# Editing an antibody Fv against the dmxL2 carrier domain

The target is the carrier domain of the highly reducing polyketide synthase dmxL2 from Cryptosporiopsis sp.

Target sequence: EASDSVLEALVRQVAKMFQTPPSEIDTSRFLHSYGIDSLVAIEIVNWVMREAKSTMTVFDVLAGVPMTTFCNRIAAKS

Starting Fv, numbered sequentially along each chain: VH: EVQLVESGGGLVQPGGSLRLSCAASGFTVDDYIMSWVRQAPGKGPEWVANIFPGSDLTHYVDSVKGRFTISRDNAKNSLYLQMNSLRAEDTAVYYCARLENDTGTRFYWGQGTLVTVSS VL: DIQMTQSPSSLSASVGDRVTVTCRASEFIYDHLNWYQQKPGKAPKVLIYAADNLESGVPSRFSGSGSGTDFTLTISSLQPEDFATYYCQQYKDLPVTFGQGTKLEIK

Co-folded model of the target and the binder:
Amino acid sequence: EASDSVLEALVRQVAKMFQTPPSEIDTSRFLHSYGIDSLVAIEIVNWVMREAKSTMTVFDVLAGVPMTTFCNRIAAKS
Amino acid sequence: EVQLVESGGGLVQPGGSLRLSCAASGFTVDDYIMSWVRQAPGKGPEWVANIFPGSDLTHYVDSVKGRFTISRDNAKNSLYLQMNSLRAEDTAVYYCARLENDTGTRFYWGQGTLVTVSS
Amino acid sequence: DIQMTQSPSSLSASVGDRVTVTCRASEFIYDHLNWYQQKPGKAPKVLIYAADNLESGVPSRFSGSGSGTDFTLTISSLQPEDFATYYCQQYKDLPVTFGQGTKLEIK
């Protein structure tokens, strides 16, 4: 529920960052598929803190977990 | 059962090279942030390098940049550390480690392999 | 890099004692701190993650507290197997860093 709202917001943000339609974002695989560097990971951490008041880390962003799992963690920490 | 088994340690002279290996079982190495962490005698652990899942993104502690290379072989489910231009201060037990991918970025450690750099 | 400073460096205690060890971060790390136990000749083992969460299989006499920059590991009633070296580790930023350790010795 709260994680679904976080997921919708994250999909829109990722879509902006990669200049991709939101409908094409694969929520089952997020960062592994795109070869994300540490600068993009830091940007996501900062966005999560700004928008969800959640204290995620670069390790959370770069972990080998689905985007849905990441959003559950964001919601649990807000 | 999750296991990490390091090998390739030994005695080497300054300026020499070693390649450390880590055979992983019970999980897929490409699903986790994998690390090398070292511990010099009588000292606390020091993180050395990460390789990130699903990519070739790597990160190193400054003291080893340009000398050490972390790599992964997904077909063998194995992690490697190529160590070149070794120095006395590189003497340590080297641990292969998996960073857990739940809450709390903590290490699951192998048994370690000793590298001694001495003339 | 975030520096982690542990105190004391060493501590002597008796079986049954309550002991506390501290870890101080050089900058704010929220609750992004883990505690490890290491016995001679062995790899470190996680005790506490995210400041105050007990790792599965770790006895309940171990507990963690703190947030921000100051963190504490407490052993409520020391057992013979608890004589070891204890390390804190932050994961707020790259690179992860460890404290220098607190050696807990039998009195």

All structures and binding outcomes here are predicted, and none is measured.

## Step 1: VH P53Q + VL D31Y

What happens when glutamine replaces a CDR-H2 proline and tyrosine replaces a CDR-L1 aspartate?

The predicted effect is negative, so the starting design remains the parent, the best design so far. VH P53 rests against target H32 and G64, and VL D31 forms a salt bridge with target K77. The variant cannot be placed reliably, and either edit could be responsible.

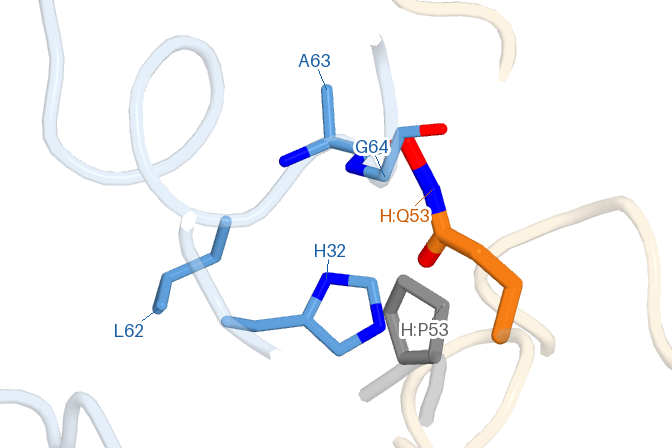
VH P53Q near target H32, L62, A63 and G64, with the old side chain gray, the new one orange and target residues blue. These views use one predicted model apiece and draw its polar contacts as dashes; a bond that most other predictions lack is treated as absent in the text.

## Step 2: VH D102N

Does removing the charge from this CDR-H3 aspartate matter?

The variant is expected to be a weaker binder and is dropped. VH D102 only grazes target R73, yet with asparagine no dependable pose emerges. Attraction to the arginine may contribute, though so faint a contact explains little.

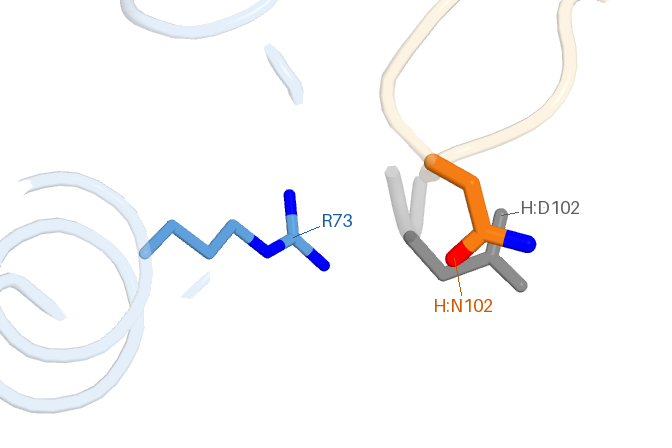
VH D102N beside target R73.

## Step 3: VH T105E

How does glutamate fare in place of a CDR-H3 threonine?

It brings a predicted loss, and the parent stays. VH T105 lies against target F59, while the variant's placement is uncertain. A longer, charged side chain may suit this aromatic surface poorly, especially with target D60 nearby.

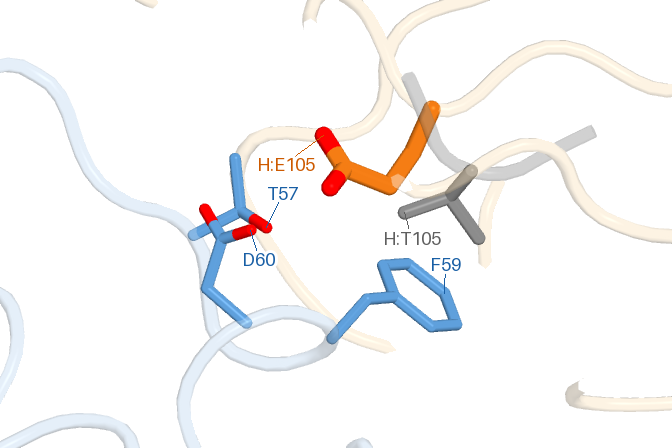
VH T105E with target T57, F59 and D60.

## Step 4: VH L57R + VH N101K

What do two added positive charges do?

Their predicted effect is negative, and neither is kept. VH L57 skims target I36, D37, S38 and L62, while VH N101 contacts target V65 and hydrogen-bonds through its backbone to target R73. Lysine might repel that arginine, but the variant has no trustworthy pose and the edits are not separated.

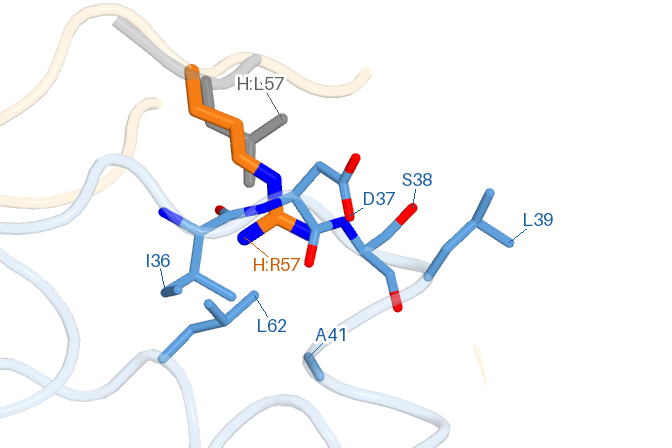
VH L57R, overlaid on the parent's pose, near target I36, D37, S38 and L62.

## Step 5: VH N101V + VL L94E

What if CDR-H3 takes a valine and CDR-L3 a glutamate?

This variant is expected to be a stronger binder and becomes the parent. VH V101 trades the asparagine's contacts for packing against target F59, D60 and A63. VL E94 keeps the leucine's contact with target F59 but not V58.

Elsewhere, VH I33 reaches target A63 and VH D102 forms a salt bridge with target R73, while VL Y91 leaves target F59. Compact, nonpolar valine plausibly fits this patch, though neither edit can be credited alone.

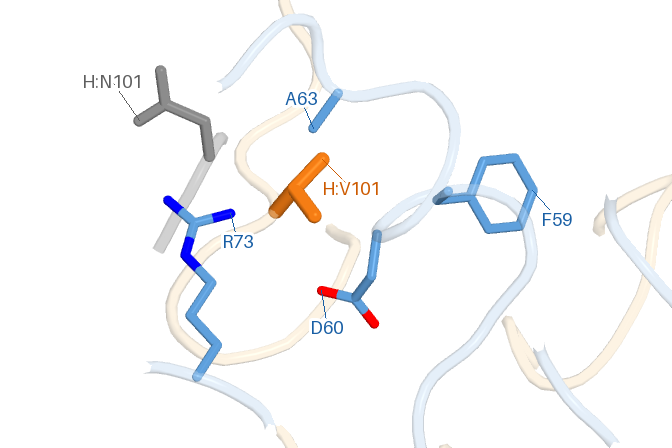
VH N101V with target F59, D60, A63 and R73, the earlier binder overlaid on the new pose.

## Step 6: VL K92E + VL P95D

How does the design respond to a more acidic CDR-L3?

The result is a predicted gain, and both edits carry forward. VL position 92 only brushes target T57 before and after, and VL position 95 has no lasting contact, so the benefit may be indirect. VL D31 pairs with target K77, VL Y91 returns to target F59, and VL E94 exchanges its F59 contact for a hydrogen bond to target S38.

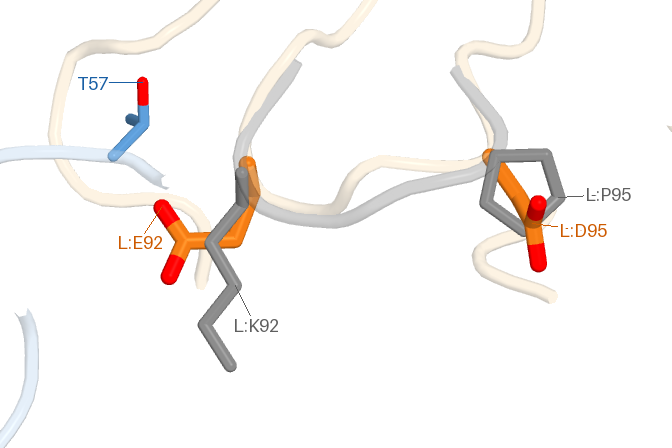
VL K92E + VL P95D near target T57.

## Step 7: VH D102A + VL H32Y

What follows from trimming an aspartate and enlarging a histidine?

A large predicted loss follows, so both edits are discarded. Alanine cannot keep the salt bridge from VH D102 to target R73. VL H32 sits against target T55 and T57 and hydrogen-bonds to the T55 backbone, a fit that tyrosine may disturb. Without a reliable pose for the variant, the cause stays open.

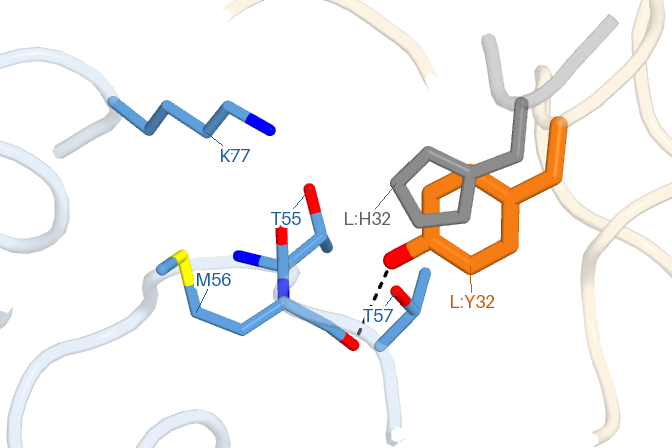
VL H32Y with target T55, M56, T57 and K77.

## Step 8: VL Y91M + VL D93V

How do two nonpolar replacements in CDR-L3 fare?

The variant is expected to be a weaker binder and is set aside. VL M91 keeps the tyrosine's contact with target F59 but loses T57, perhaps because spanning both takes a broad ring. VL position 93 hardly meets F59 either way. VH P53 also leaves target G64, and the VL D31 bridge to target K77 disappears.

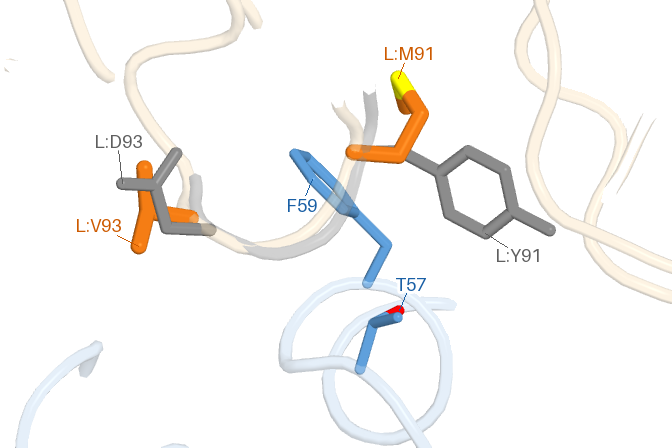
VL Y91M + VL D93V with target T57 and F59.

## Step 9: VH D102T + VL Y30R

What comes of removing a negative charge and adding a positive one?

The predicted effect is strongly negative, and the parent stands. VH T102 merely skirts target R73 and K77, without the aspartate's salt bridge. VL R30 swaps the tyrosine's contact with target T55 for one with M49 and a hydrogen bond to the M56 backbone. VL D31 loses its bridge to target K77, and VL H32 its packing against target T55. The new contacts apparently cannot compensate.

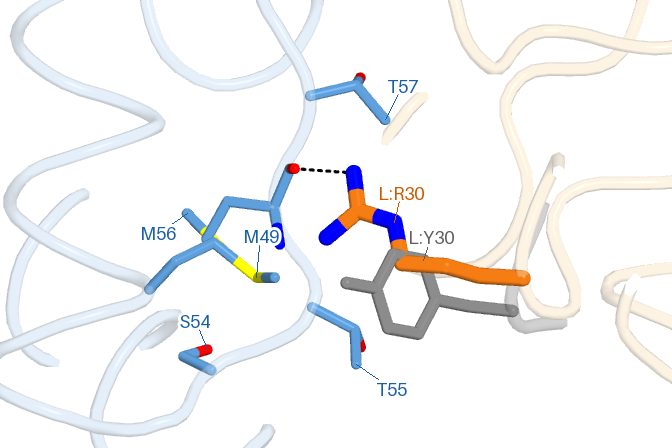
VL Y30R near target M49, T55 and M56.

## Step 10: VH F52Y + VL V96A

Does adding a hydroxyl at one site and shortening another shift the balance?

Predicted binding is about the same, so the parent is retained. Either ring at VH position 52 meets target L62. VL A96 lacks the valine's contact with target F59, but VL E94 picks one up, possibly offsetting it. The VL D31 bridge to target K77 also goes, suggesting it is not decisive alone.

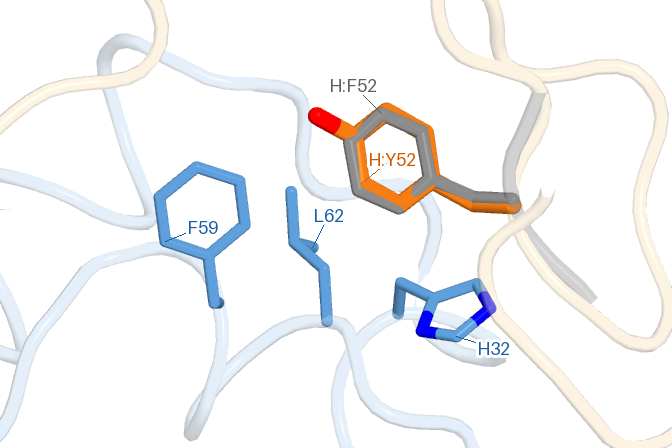
VH F52Y with target H32, F59 and L62.

## Step 11: VH D31V + VH P53F

What is the effect of valine in CDR-H1 with phenylalanine in CDR-H2?

The variant is expected to be a much weaker binder and is dropped. VH D31 scarcely reaches target A63, whereas VH P53 nestles against target A63 and G64 and hydrogen-bonds through its backbone to target H32. Replacing proline may crowd or reshape this loop, but the variant has no dependable pose to confirm it.

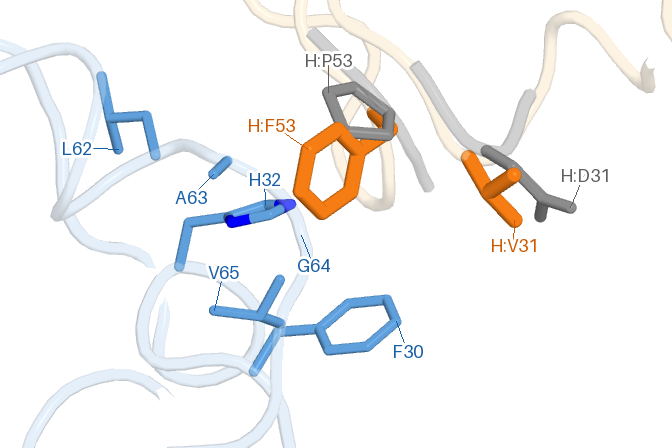
VH D31V + VH P53F, overlaid on the parent's pose, near target H32, A63 and G64.

## Step 12: VL H32T

What does threonine do in place of the CDR-L1 histidine?

It causes a large predicted loss, so histidine stays. VL T32 loses the packing and hydrogen bond at target T55 and only grazes T57, while VH P53 slips from target G64. Threonine seems too short to reach as the ring does.

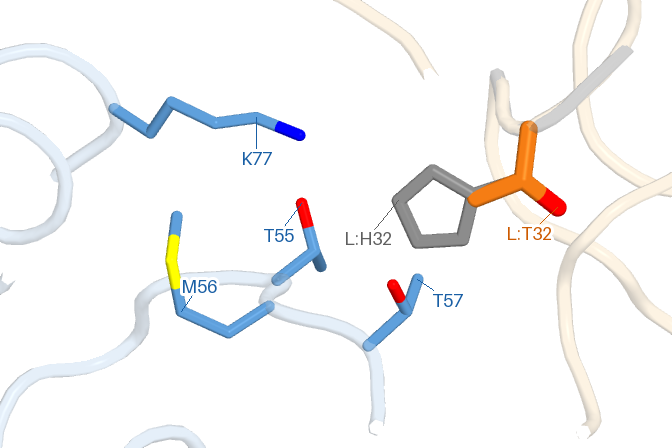
VL H32T with target T55, M56, T57 and K77.

## Step 13: VH F107M

What does methionine do in place of a CDR-H3 phenylalanine?

The predicted effect is positive, and the edit joins the parent. Neither side chain touches the target steadily, so direct contacts do not explain the result. VH V101 gains a hydrogen bond from its backbone to target R73 and gives up target F59, which suggests that the loop settles differently.

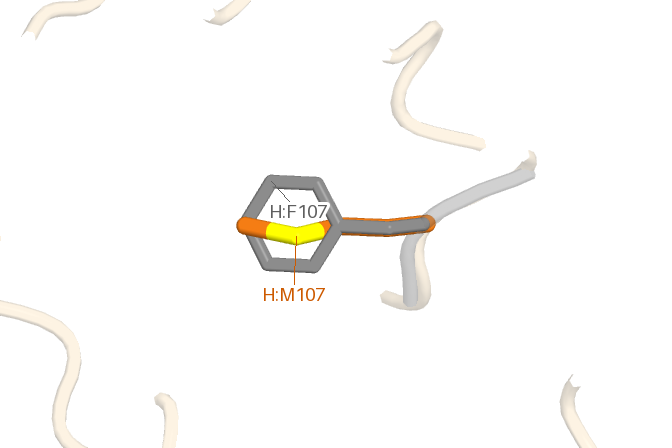
VH F107M, with no target residue close enough to draw.

## Step 14: VL Y30N + VL H32K

How does CDR-L1 fare with asparagine and lysine replacing two rings?

The outcome is a large predicted loss, and neither edit is kept. VL N30 still meets target T55. VL K32 preserves the histidine's contacts and adds a hydrogen bond to T55, but brings positive charge close to target K77, where repulsion may outweigh that bond. VH V101 also loses its bond to target R73, and VL E94 lets go of target S38 and V58.

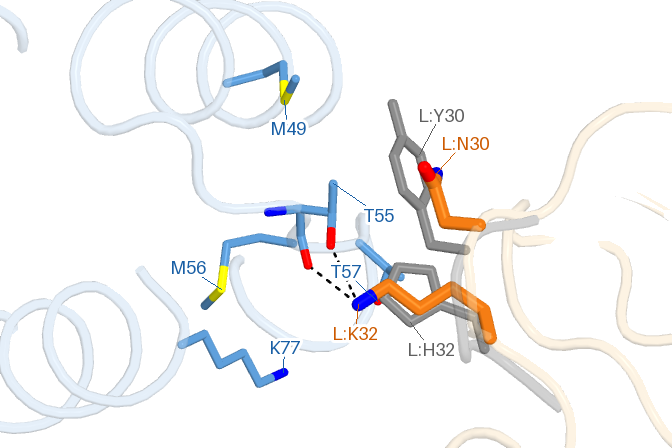
VL Y30N + VL H32K near target T55, T57 and K77.

## Step 15: VL D93S

Does it matter if this CDR-L3 aspartate becomes serine?

The predicted effect is neutral, and the parent is unchanged. Both side chains only brush target F59, so this charge appears to contribute little.

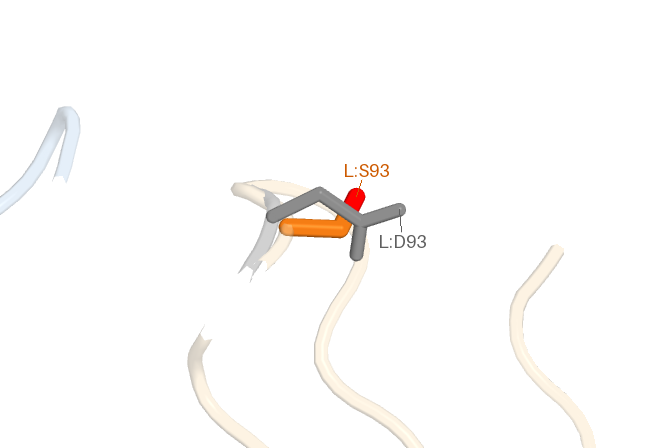
VL D93S, with no target residue near enough to show.

## Step 16: VH S55D + VH T105Y

What happens when two small hydroxyl side chains become aspartate and tyrosine?

This variant is expected to be a far weaker binder and is discarded. VH position 55 stays at the fringe of target H32. VH Y105 keeps target F59, adds packing against D60, and hydrogen-bonds to D60 and R73. VH F52 gains target F59, while VH V101 loses target D60. The richer contacts do not explain the outcome; crowding by tyrosine or the added charge may be responsible.

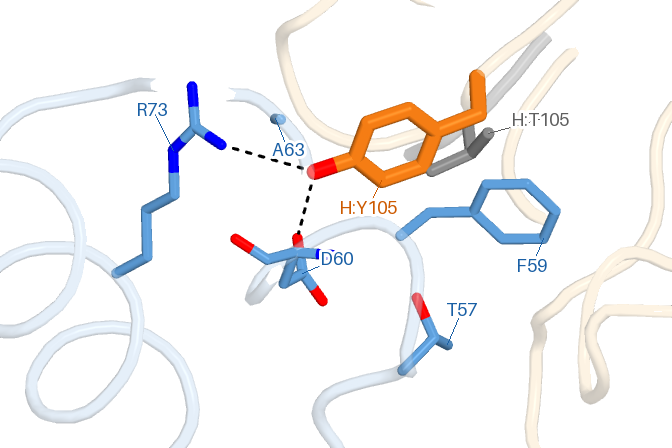
VH T105Y with target F59, D60 and R73.

## Step 17: VH I33K + VH S55L

What results from lysine in CDR-H1 and leucine in CDR-H2?

The predicted effect is strongly negative, and the parent stays. VH I33 lies against target F59 and A63, while VH S55 hardly reaches target H32. The variant cannot be placed with confidence. Burying a charge against that nonpolar patch is a plausible cause, though lysine is not tested alone.

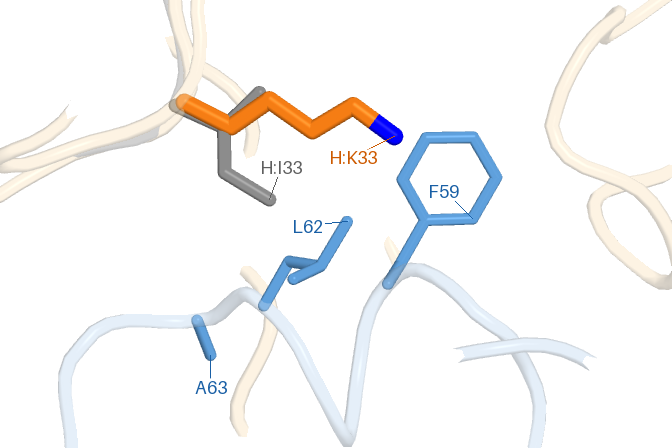
VH I33K, overlaid on the parent's pose, with target F59, L62 and A63.

## The resulting design

The best design carries VH N101V + VH F107M + VL K92E + VL L94E + VL P95D. It is expected to be a much stronger binder than the starting Fv, and its interface is modelled with moderate confidence.

Its sequence: VH: EVQLVESGGGLVQPGGSLRLSCAASGFTVDDYIMSWVRQAPGKGPEWVANIFPGSDLTHYVDSVKGRFTISRDNAKNSLYLQMNSLRAEDTAVYYCARLEVDTGTRMYWGQGTLVTVSS VL: DIQMTQSPSSLSASVGDRVTVTCRASEFIYDHLNWYQQKPGKAPKVLIYAADNLESGVPSRFSGSGSGTDFTLTISSLQPEDFATYYCQQYEDEDVTFGQGTKLEIK

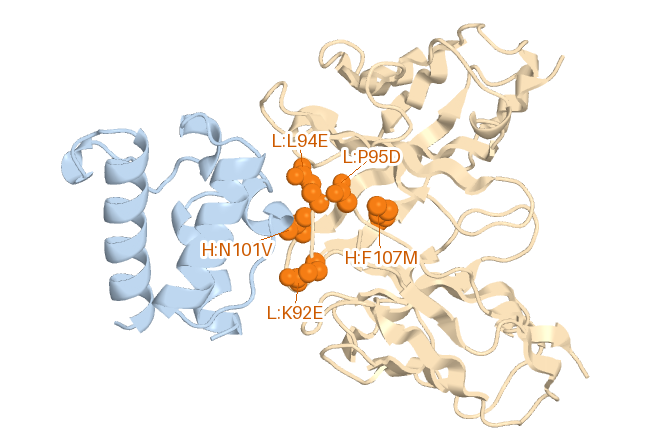
The whole complex, with the target pale blue, the binder pale orange and side chains that differ from the start as orange spheres.

## What this target wants from a binder

The predictions favor uncharged packing around target F59, supplied by VH I33, L99 and T105 and VL Y91 and V96. VH F52 and L57 cover target L62, and compact VH P53 and V101 meet target A63 while their backbones bond to target H32 and R73, respectively.

At the polar edge, they favor VL H32 against target T55 and T57, with VL Y30 alongside. Acidic side chains appear to suit VL D31 near target K77, VL E94 near target S38 and VH D102 near target R73, although that last salt bridge is not always present. Residues without steady contacts, such as VH M107, can also help.

The predictions disfavor shortening VL H32, neutralizing VH D102 and placing glutamate at VH position 105. Paired edits also suggest avoiding bulk at VH positions 53 and 105, and positive charge beside target F59, R73 or K77.